Scientist: The target is a HIRAN domain-containing protein from Clostridia: MDSIYFAITGLNNYYSSKILKPGMIVKLEKDYNNDYDDEAIAVTLPYLGKVGYVANSVGTVPRGCYSAGRLYDKFGSYAYAAVKFVGKDFAIAEFLEDDFIKITIKFKLKEKRRKKHKNKA

The starting nanobody, numbered sequentially along its chain, is: EVQLVESGGGVVQPGGSLRLSCAASGFTIRPYVMYWYRQAAGIERELIASINPIGITYYVDSVKGRFTISRDNSENTMYLQMNSLRAEDTGLYYCAARMIDIDTLYLYEYWGQGTLVTVSS

Predicted structure:
């Protein structure tokens, strides 16, 4: 089972690359209502929402990376990835396939949402 | 200094056995998912086995039934018992460790430098 890498692009349309660090966990969400790309995969962070998109064009998909089209059928409605490298206007992330890691992320993010709801109430 | 150091590689005839060790220093393996990867010449590095913190294991089909991953948290070491070795098992064997930090949702990841296994008649 080979590691799967992809590029995060469009960062300057949101919060720039400054908010990303290697090791950071990002969420992948299918963007069913994207007028520009019916294979669009949004990259999101908790509380910030969209921070970029998975690259899906010849000019933006780096060598050795999956395009959004190749990645689209690897998950249902959402998945998680870990940032591996942060450039000036893009980042590289690894698609996470290990079940224990994925389950751990899901439970910890659910716990953070419950704590945030308590604090706001 | 954080290190993973593989050992136990060598030259063995088809049908033989080897036991690989992955000794960790600078951190405790207890909360980590531990992995064995293999890289043959001209091929991308592939995951072959993993064992999570609660002892659940995964194996790729090509090694299932022949290889056994195990961990000893008290010795801070992971093992790979390789039986019924075949020529196609030849390659550089790496260990890796991954853990999600509870407080930051940061992926900690460490890699060893590899140990060579050669299966030849």
């Amino acid at each position: 089972m080979d590691s799967i890498y992809f590029a995060i692009t469009g960062l300057n349309n949101y919060y720039s690359s400054k908010i990303l660090k290697p090791g950071m966990i990002v969420k992948l969400e299918k963007d069913y209502n994207n007028d520009y790309d019916d294979e669009a995969i949004a990259v999101t962070l908790p509380y910030l929402g969209k921070v970029g998109y998975v690259a899906n064009s010849v000019g933006t998909v780096p060598r050795g990376c999956y395009s959004a089209g190749r990645l689209y059928d690897k998950f249902g409605s959402y998945a998680y990835a870990a940032v591996k490298f942060v450039g000036k206007d893009f980042a590289i992330a690894e698609f996470l396939e290990d079940d224990f890691i994925k389950i751990t992320i899901k439970f910890k993010l659910k716990e953070k949402r419950r704590k945030k709801h308590k604090n706001k109430a | 200094e954080v290190q993973l150091v593989e050992s136990g590689g060598g030259v063995v005839q088809p049908g033989g056995s080897l036991r690989l060790s992955c000794a960790a220093s600078g951190f405790t393996i207890r909360p980590y998912v531990m992995y064995w990867y293999r890289q043959a010449a001209g091929i991308e590095r592939e995951l072959i086995a993993s064992i999570n913190p609660i002892g659940i294991t995964y194996y790729v089909d090509s090694v299932k039934g022949r290889f056994t991953i195990s961990r000893d948290n008290s010795e801070n070491t992971m093992y790979l018992q390789m039986n019924s070795l075949r020529a196609e098992d030849t390659g550089l064997y790496y260990c890796a460790a991954r853990m999600i930090d509870i407080d930051t949702l940061y992926l900690y990841e460490y890699w060893g430098q590899g140990t060579l296994v050669t299966v030849s008649s």

Colleague: Every structure and binding change here is a computer model's prediction, and none is measured.

Scientist: The first candidate is D101->Y in the binder's CDR3, where the aspartate has no consistent target contact. What happens?

Colleague: It is predicted to impair binding severely, leaving the binder without a reliable placement. The contacts don't explain this, though aspartate may help shape the loop.

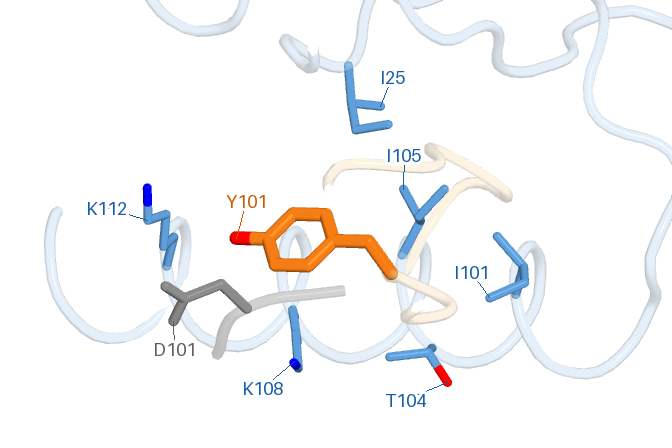
Binder D101->Y overlaid on the parent's pose, with the old side chain gray, the new one orange and target residues, including T104, I105 and K108, blue. Throughout, dashed lines are the polar contacts of just the one model drawn; a bond that most other predictions lack is treated as absent in the text.

Scientist: What about L105->S? This CDR3 leucine rests against target K108 and L109.

Colleague: That candidate is predicted to bind worse. S105 makes a backbone hydrogen bond with target I25 in place of those contacts. The bond probably fails to compensate for losing leucine's nonpolar bulk.

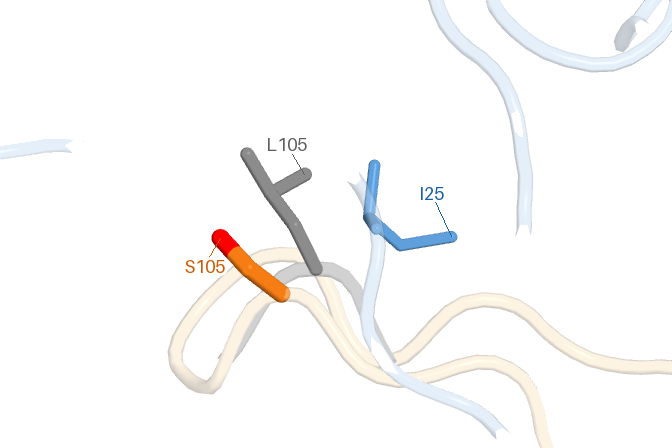
Binder L105->S beside target I25, with the parent overlaid on the candidate's pose.

Scientist: CDR3's L107 hydrogen-bonds backbone to backbone with target G23 and touches target A82. How does L107->T fare?

Colleague: The swap is predicted to be very damaging, and no dependable complex emerges. Threonine is shorter, more polar and branched next to the backbone, so it may fill the space by A82 poorly.

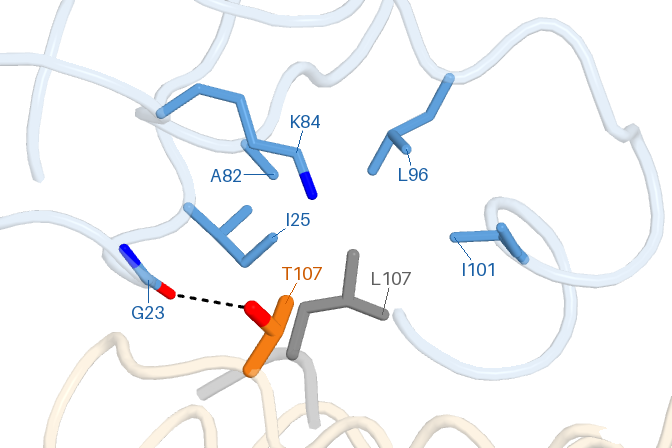
Binder L107->T among target G23, I25, A82 and L96.

Scientist: And L107->F, replacing the same leucine at target G23 and A82 with an aromatic residue?

Colleague: It is predicted to bind far worse, with its position on the target uncertain. Phenylalanine is nonpolar too, so together with threonine it suggests that this site depends on leucine's size and shape.

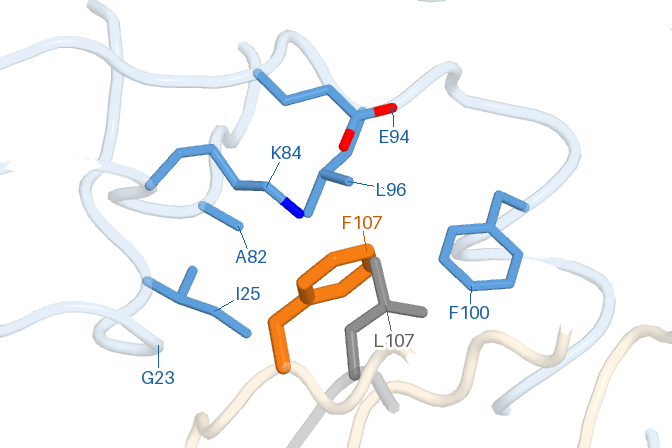
Binder L107->F among target G23, A82, L96 and F100.

Scientist: L105->I puts an isomer in place of the binder leucine lying against target K108 and L109. What is the effect?

Colleague: A large loss of binding is predicted, and the binder has no clear docking position. Moving the branch closer to the backbone may disturb the loop's conformation or its fit against the target.

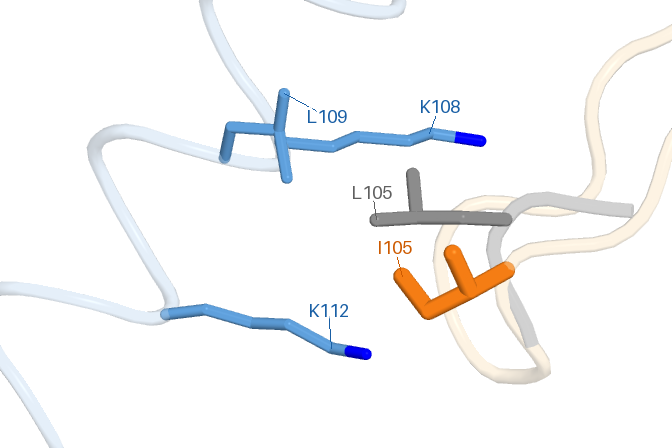
Binder L105->I overlaid on the parent's pose, near target K108, L109 and K112.

Scientist: How about L105->Q, at that same contact with target K108 and L109?

Colleague: Glutamine is predicted to impair binding sharply, again without a trustworthy arrangement. With serine, isoleucine and glutamine all falling short, the position seems to need both leucine's nonpolar character and its shape.

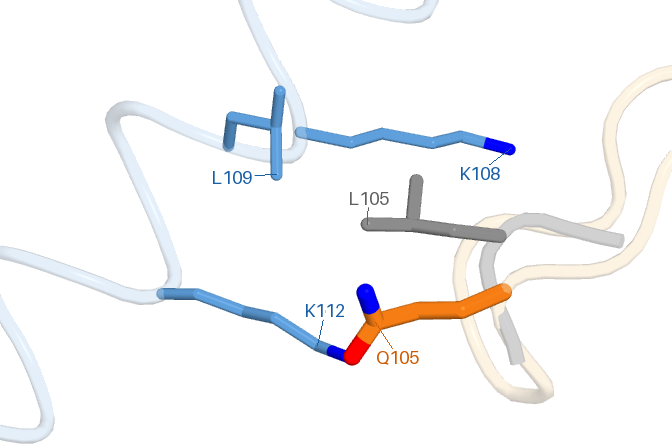
Binder L105->Q overlaid on the parent's pose, near target K108, L109 and K112.

Scientist: In CDR2, N52 lies against target F100. What does N52->I do?

Colleague: It is predicted to be highly damaging, and the complex becomes uncertain. An aromatic neighbor could suit isoleucine, so the contact doesn't account for this. Asparagine may support the CDR2 turn in a way that isoleucine cannot.

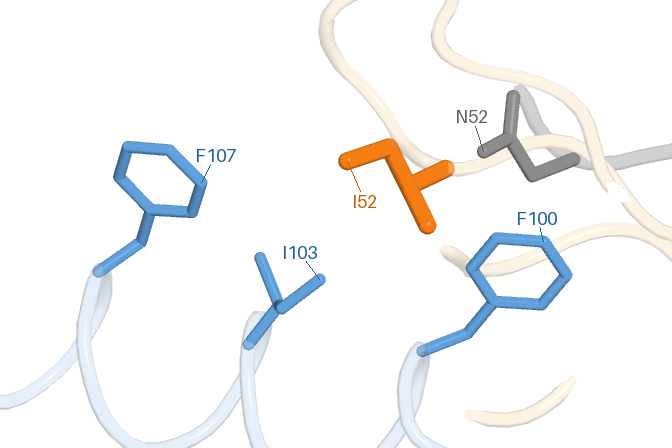
Binder N52->I near target F100, I103 and F107.

Scientist: I102 in CDR3 touches target K108. What if I102->D puts a negative charge there?

Colleague: The candidate is predicted to bind much worse and cannot be placed with confidence. Lysine has a long hydrocarbon stem beneath its charged tip. Isoleucine probably covers that stem, which a short, charged aspartate would do poorly.

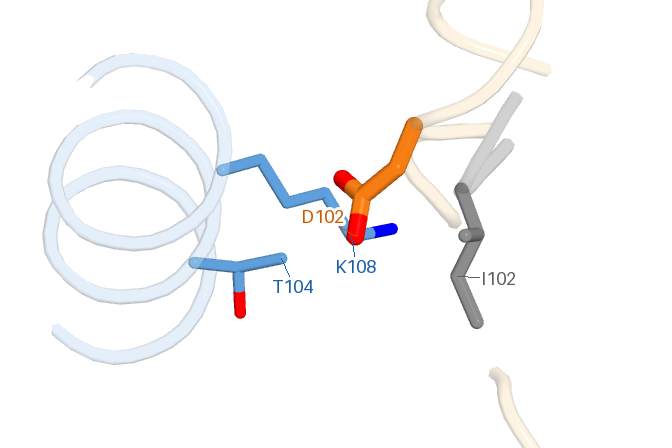
Binder I102->D overlaid on the parent's pose, near target T104 and K108.

Scientist: I54 in CDR2 has no lasting contact with the target. How does I54->L turn out?

Colleague: It is predicted to improve binding. L54 settles against K106 and F107 on the target's helix. Leucine branches farther from the backbone, which may help it meet the lysine stem and the aromatic ring. This candidate replaces the starting design as the parent sequence.

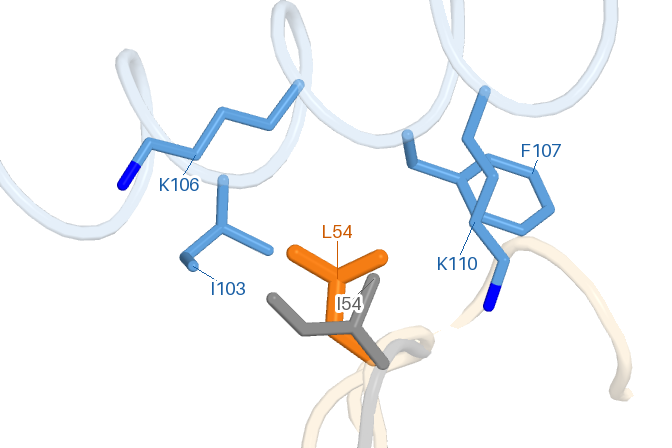
Binder I54->L near target I103, K106, F107 and K110, with the earlier binder overlaid on the candidate's pose.

Scientist: In that parent sequence, CDR3's E109 forms a salt bridge with target K84. What comes of E109->W?

Colleague: Predicted binding falls steeply, and no convincing complex remains. Tryptophan cannot supply the negative charge that pairs with K84, and its bulk may also be hard to accommodate.

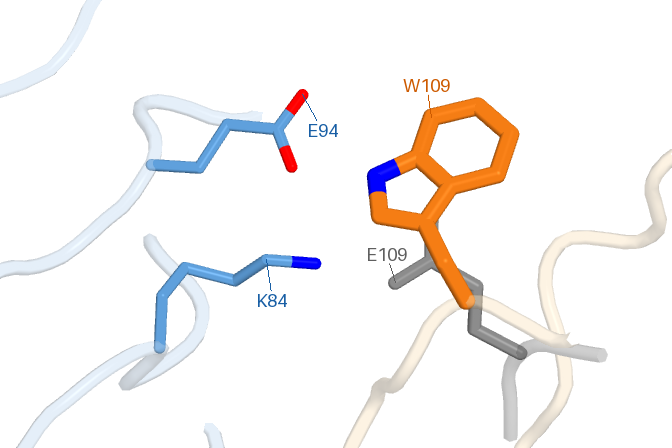
Binder E109->W overlaid on the parent's pose, near target K84 and E94.

Scientist: P53 in CDR2 sits against target F107. What about P53->S?

Colleague: That swap is predicted to be very damaging. Yet S53 still touches F107, and binder L54 gains a contact with target I103, so the contacts alone don't explain it. Proline's ring may stiffen the loop and offer F107 a better nonpolar surface.

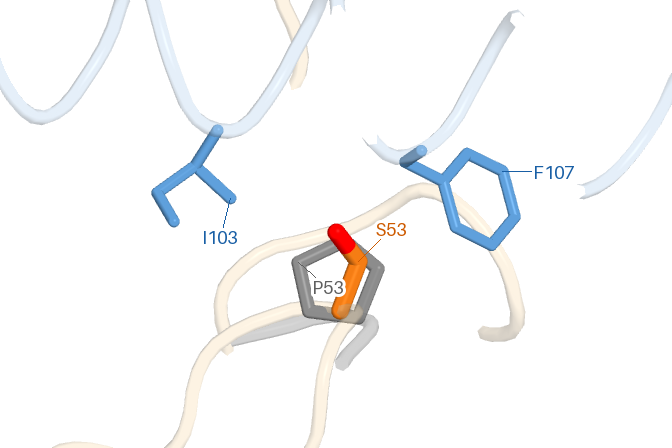
Binder P53->S beside target I103 and F107.

Scientist: R98 in CDR3 forms a salt bridge with target E94 and leans on target F100, but lies near the like charge of target K84. How does R98->S do?

Colleague: It is predicted to bind far worse. The binder adopts a different pose, with S98 only grazing target K21 and M24. Arginine's salt bridge and packing likely help orient the binder, outweighing any repulsion from K84.

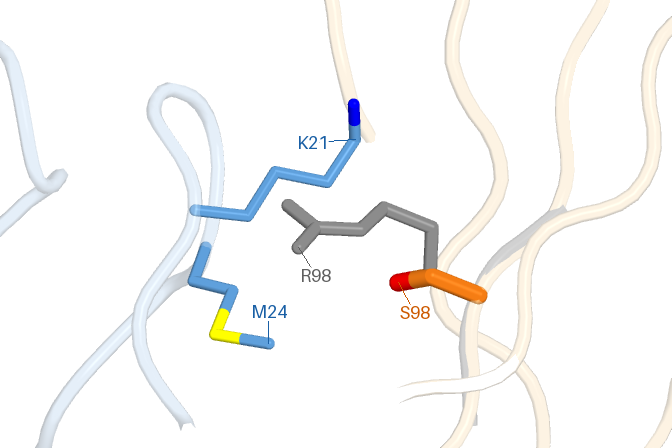
Binder R98->S near target K21 and M24, with the parent overlaid on the candidate's pose.

Scientist: Its CDR3 neighbor M99 just brushes target F100. What happens with M99->D?

Colleague: The swap is predicted to impair binding greatly, leaving no well-defined placement. Such a faint contact is little explanation. Methionine may support the loop internally, where a charge could be costly.

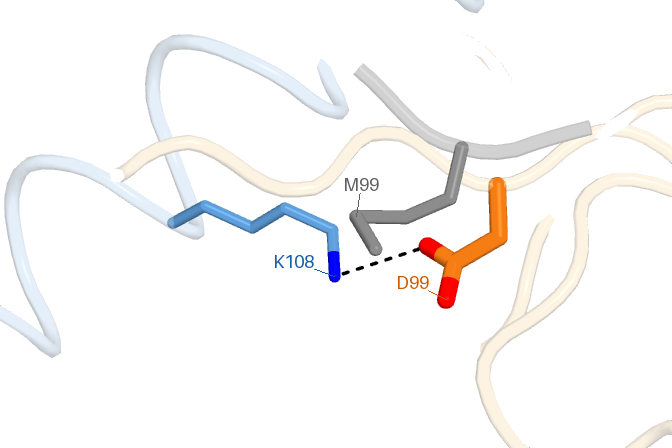
Binder M99->D shown with target K108.

Scientist: S50 in CDR2 has no regular partner on the target. And S50->Y?

Colleague: This candidate is predicted to bind worse. Y50 reaches target M1, while binder E109 now sits near the like charge of target E94. The larger ring may shift the interface unfavorably, and touching a probably flexible chain end may offer little in return.

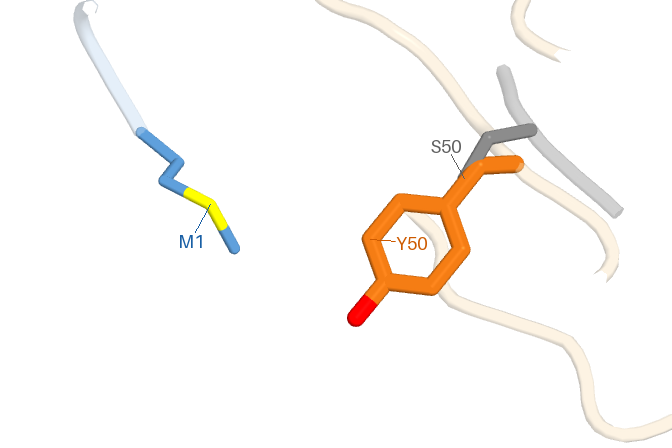
Binder S50->Y beside target M1.

Scientist: What about I102->L, at the CDR3 isoleucine that touches target K108?

Colleague: It is predicted to be advantageous. L102 keeps the K108 contact and adds target T104 and I105. Leucine seems to lie more fully along the helix, and the aspartate result also fits a preference for nonpolar packing here. The parent sequence now carries both L54 and L102.

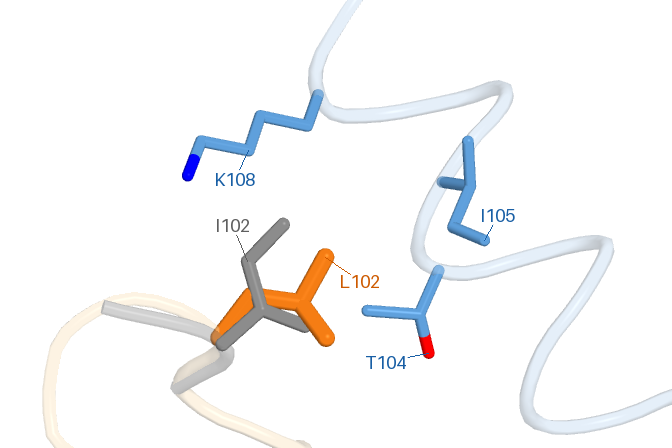
Binder I102->L beside target T104, I105 and K108.

Scientist: Binder L107 now touches target A82 and F100 and retains its backbone bond to target G23. What does L107->Y do?

Colleague: Tyrosine is predicted to impair binding heavily. It keeps those contacts and adds target L96, which binder I100 also reaches. However, I100 loses target T104, and binder R98 moves away from target F100 and the like charge of K84. The ring probably displaces neighboring packing. As with threonine and phenylalanine, leucine appears to be the better fit.

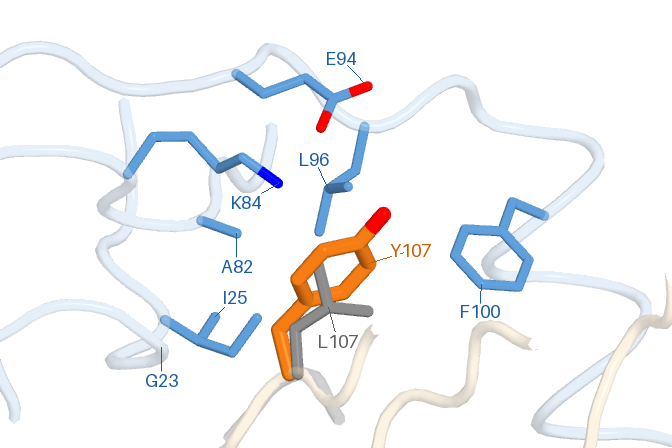
Binder L107->Y among target G23, A82, L96 and F100.

Scientist: In CDR1, P31 rests on target F107. How does P31->I compare?

Colleague: Much weaker binding is predicted. I31 still meets F107, but binder R98 loses its contact with target F100. Proline may hold CDR1 in a shape that supports the neighboring CDR3.

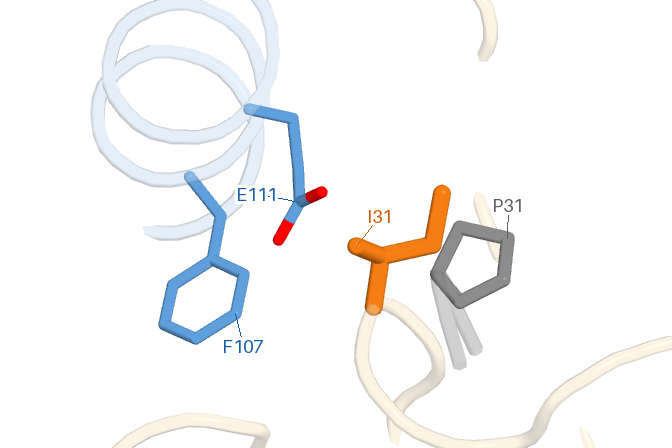
Binder P31->I near target F107 and E111.

Scientist: Binder L54 lies against target K106 and F107. What happens with L54->I, restoring the original residue now that L102 is present?

Colleague: It is predicted to bind worse, so L54 stays. I54 touches target I103 as well as K106 and F107, showing that more neighbors need not mean a better fit. Leucine is favored with either residue at binder position 102, probably because of its shape.

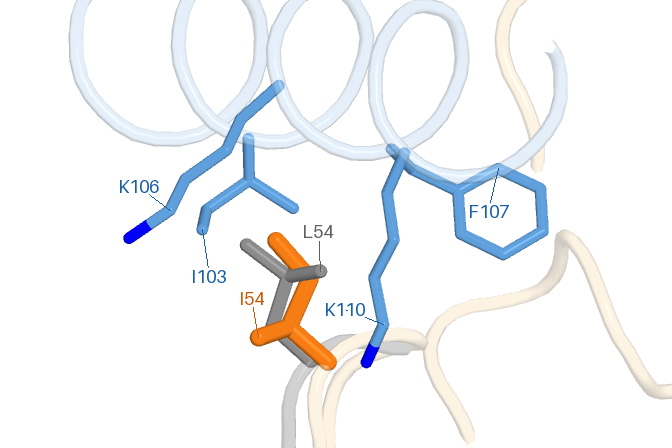
Binder L54->I near target I103, K106, F107 and K110.

Scientist: Which design is best overall?

Colleague: The one carrying I54->L and I102->L, which is predicted to bind far better than the start and has a confidently modelled interface: EVQLVESGGGVVQPGGSLRLSCAASGFTIRPYVMYWYRQAAGIERELIASINPLGITYYVDSVKGRFTISRDNSENTMYLQMNSLRAEDTGLYYCAARMIDLDTLYLYEYWGQGTLVTVSS

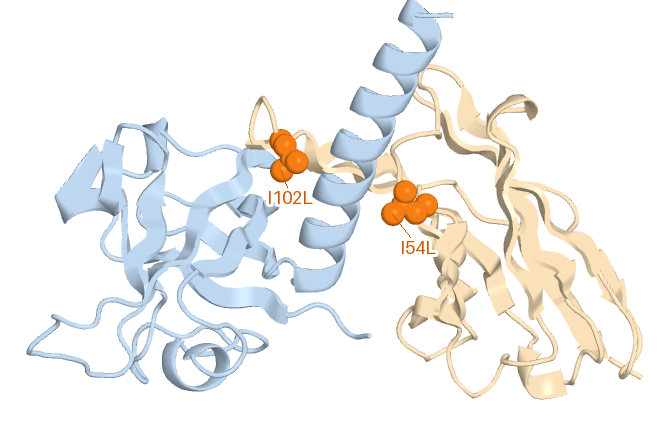
The whole final complex, with the target pale blue, the binder pale orange and the changed side chains, L54 and L102, as orange spheres.

Scientist: So what does this target want from a binder?

Colleague: The predictions favor closely fitted nonpolar side chains along its helix. Binder L54 meets target K106 and F107, binder L102 covers target T104, I105 and K108, and the prolines at binder positions 31 and 53 both rest on F107. Binder V33 and I100 add contacts with target F100, though neither is varied here.

Beside the helix, binder L105 and L107 make backbone hydrogen bonds with target I25 and G23, and leucine is preferred to every alternative tried at both positions. In the final complex, L105 lies against target P46, so its earlier helix contacts appear dispensable. Charge pairing is favored too, with binder R98 meeting target E94 and binder E109 meeting target K84. Binder R30 and D103 also form salt bridges, to target E111 and K108, but no swap tests them.

The predictions argue against removing the R98 or E109 charges, replacing either proline, putting aromatic rings at binder positions 50, 101 or 107, or introducing aspartate at 99 or 102. They also favor asparagine over isoleucine at 52. Even isomers differ here: at binder positions 54, 102 and 105, leucine is predicted to give better binding than isoleucine.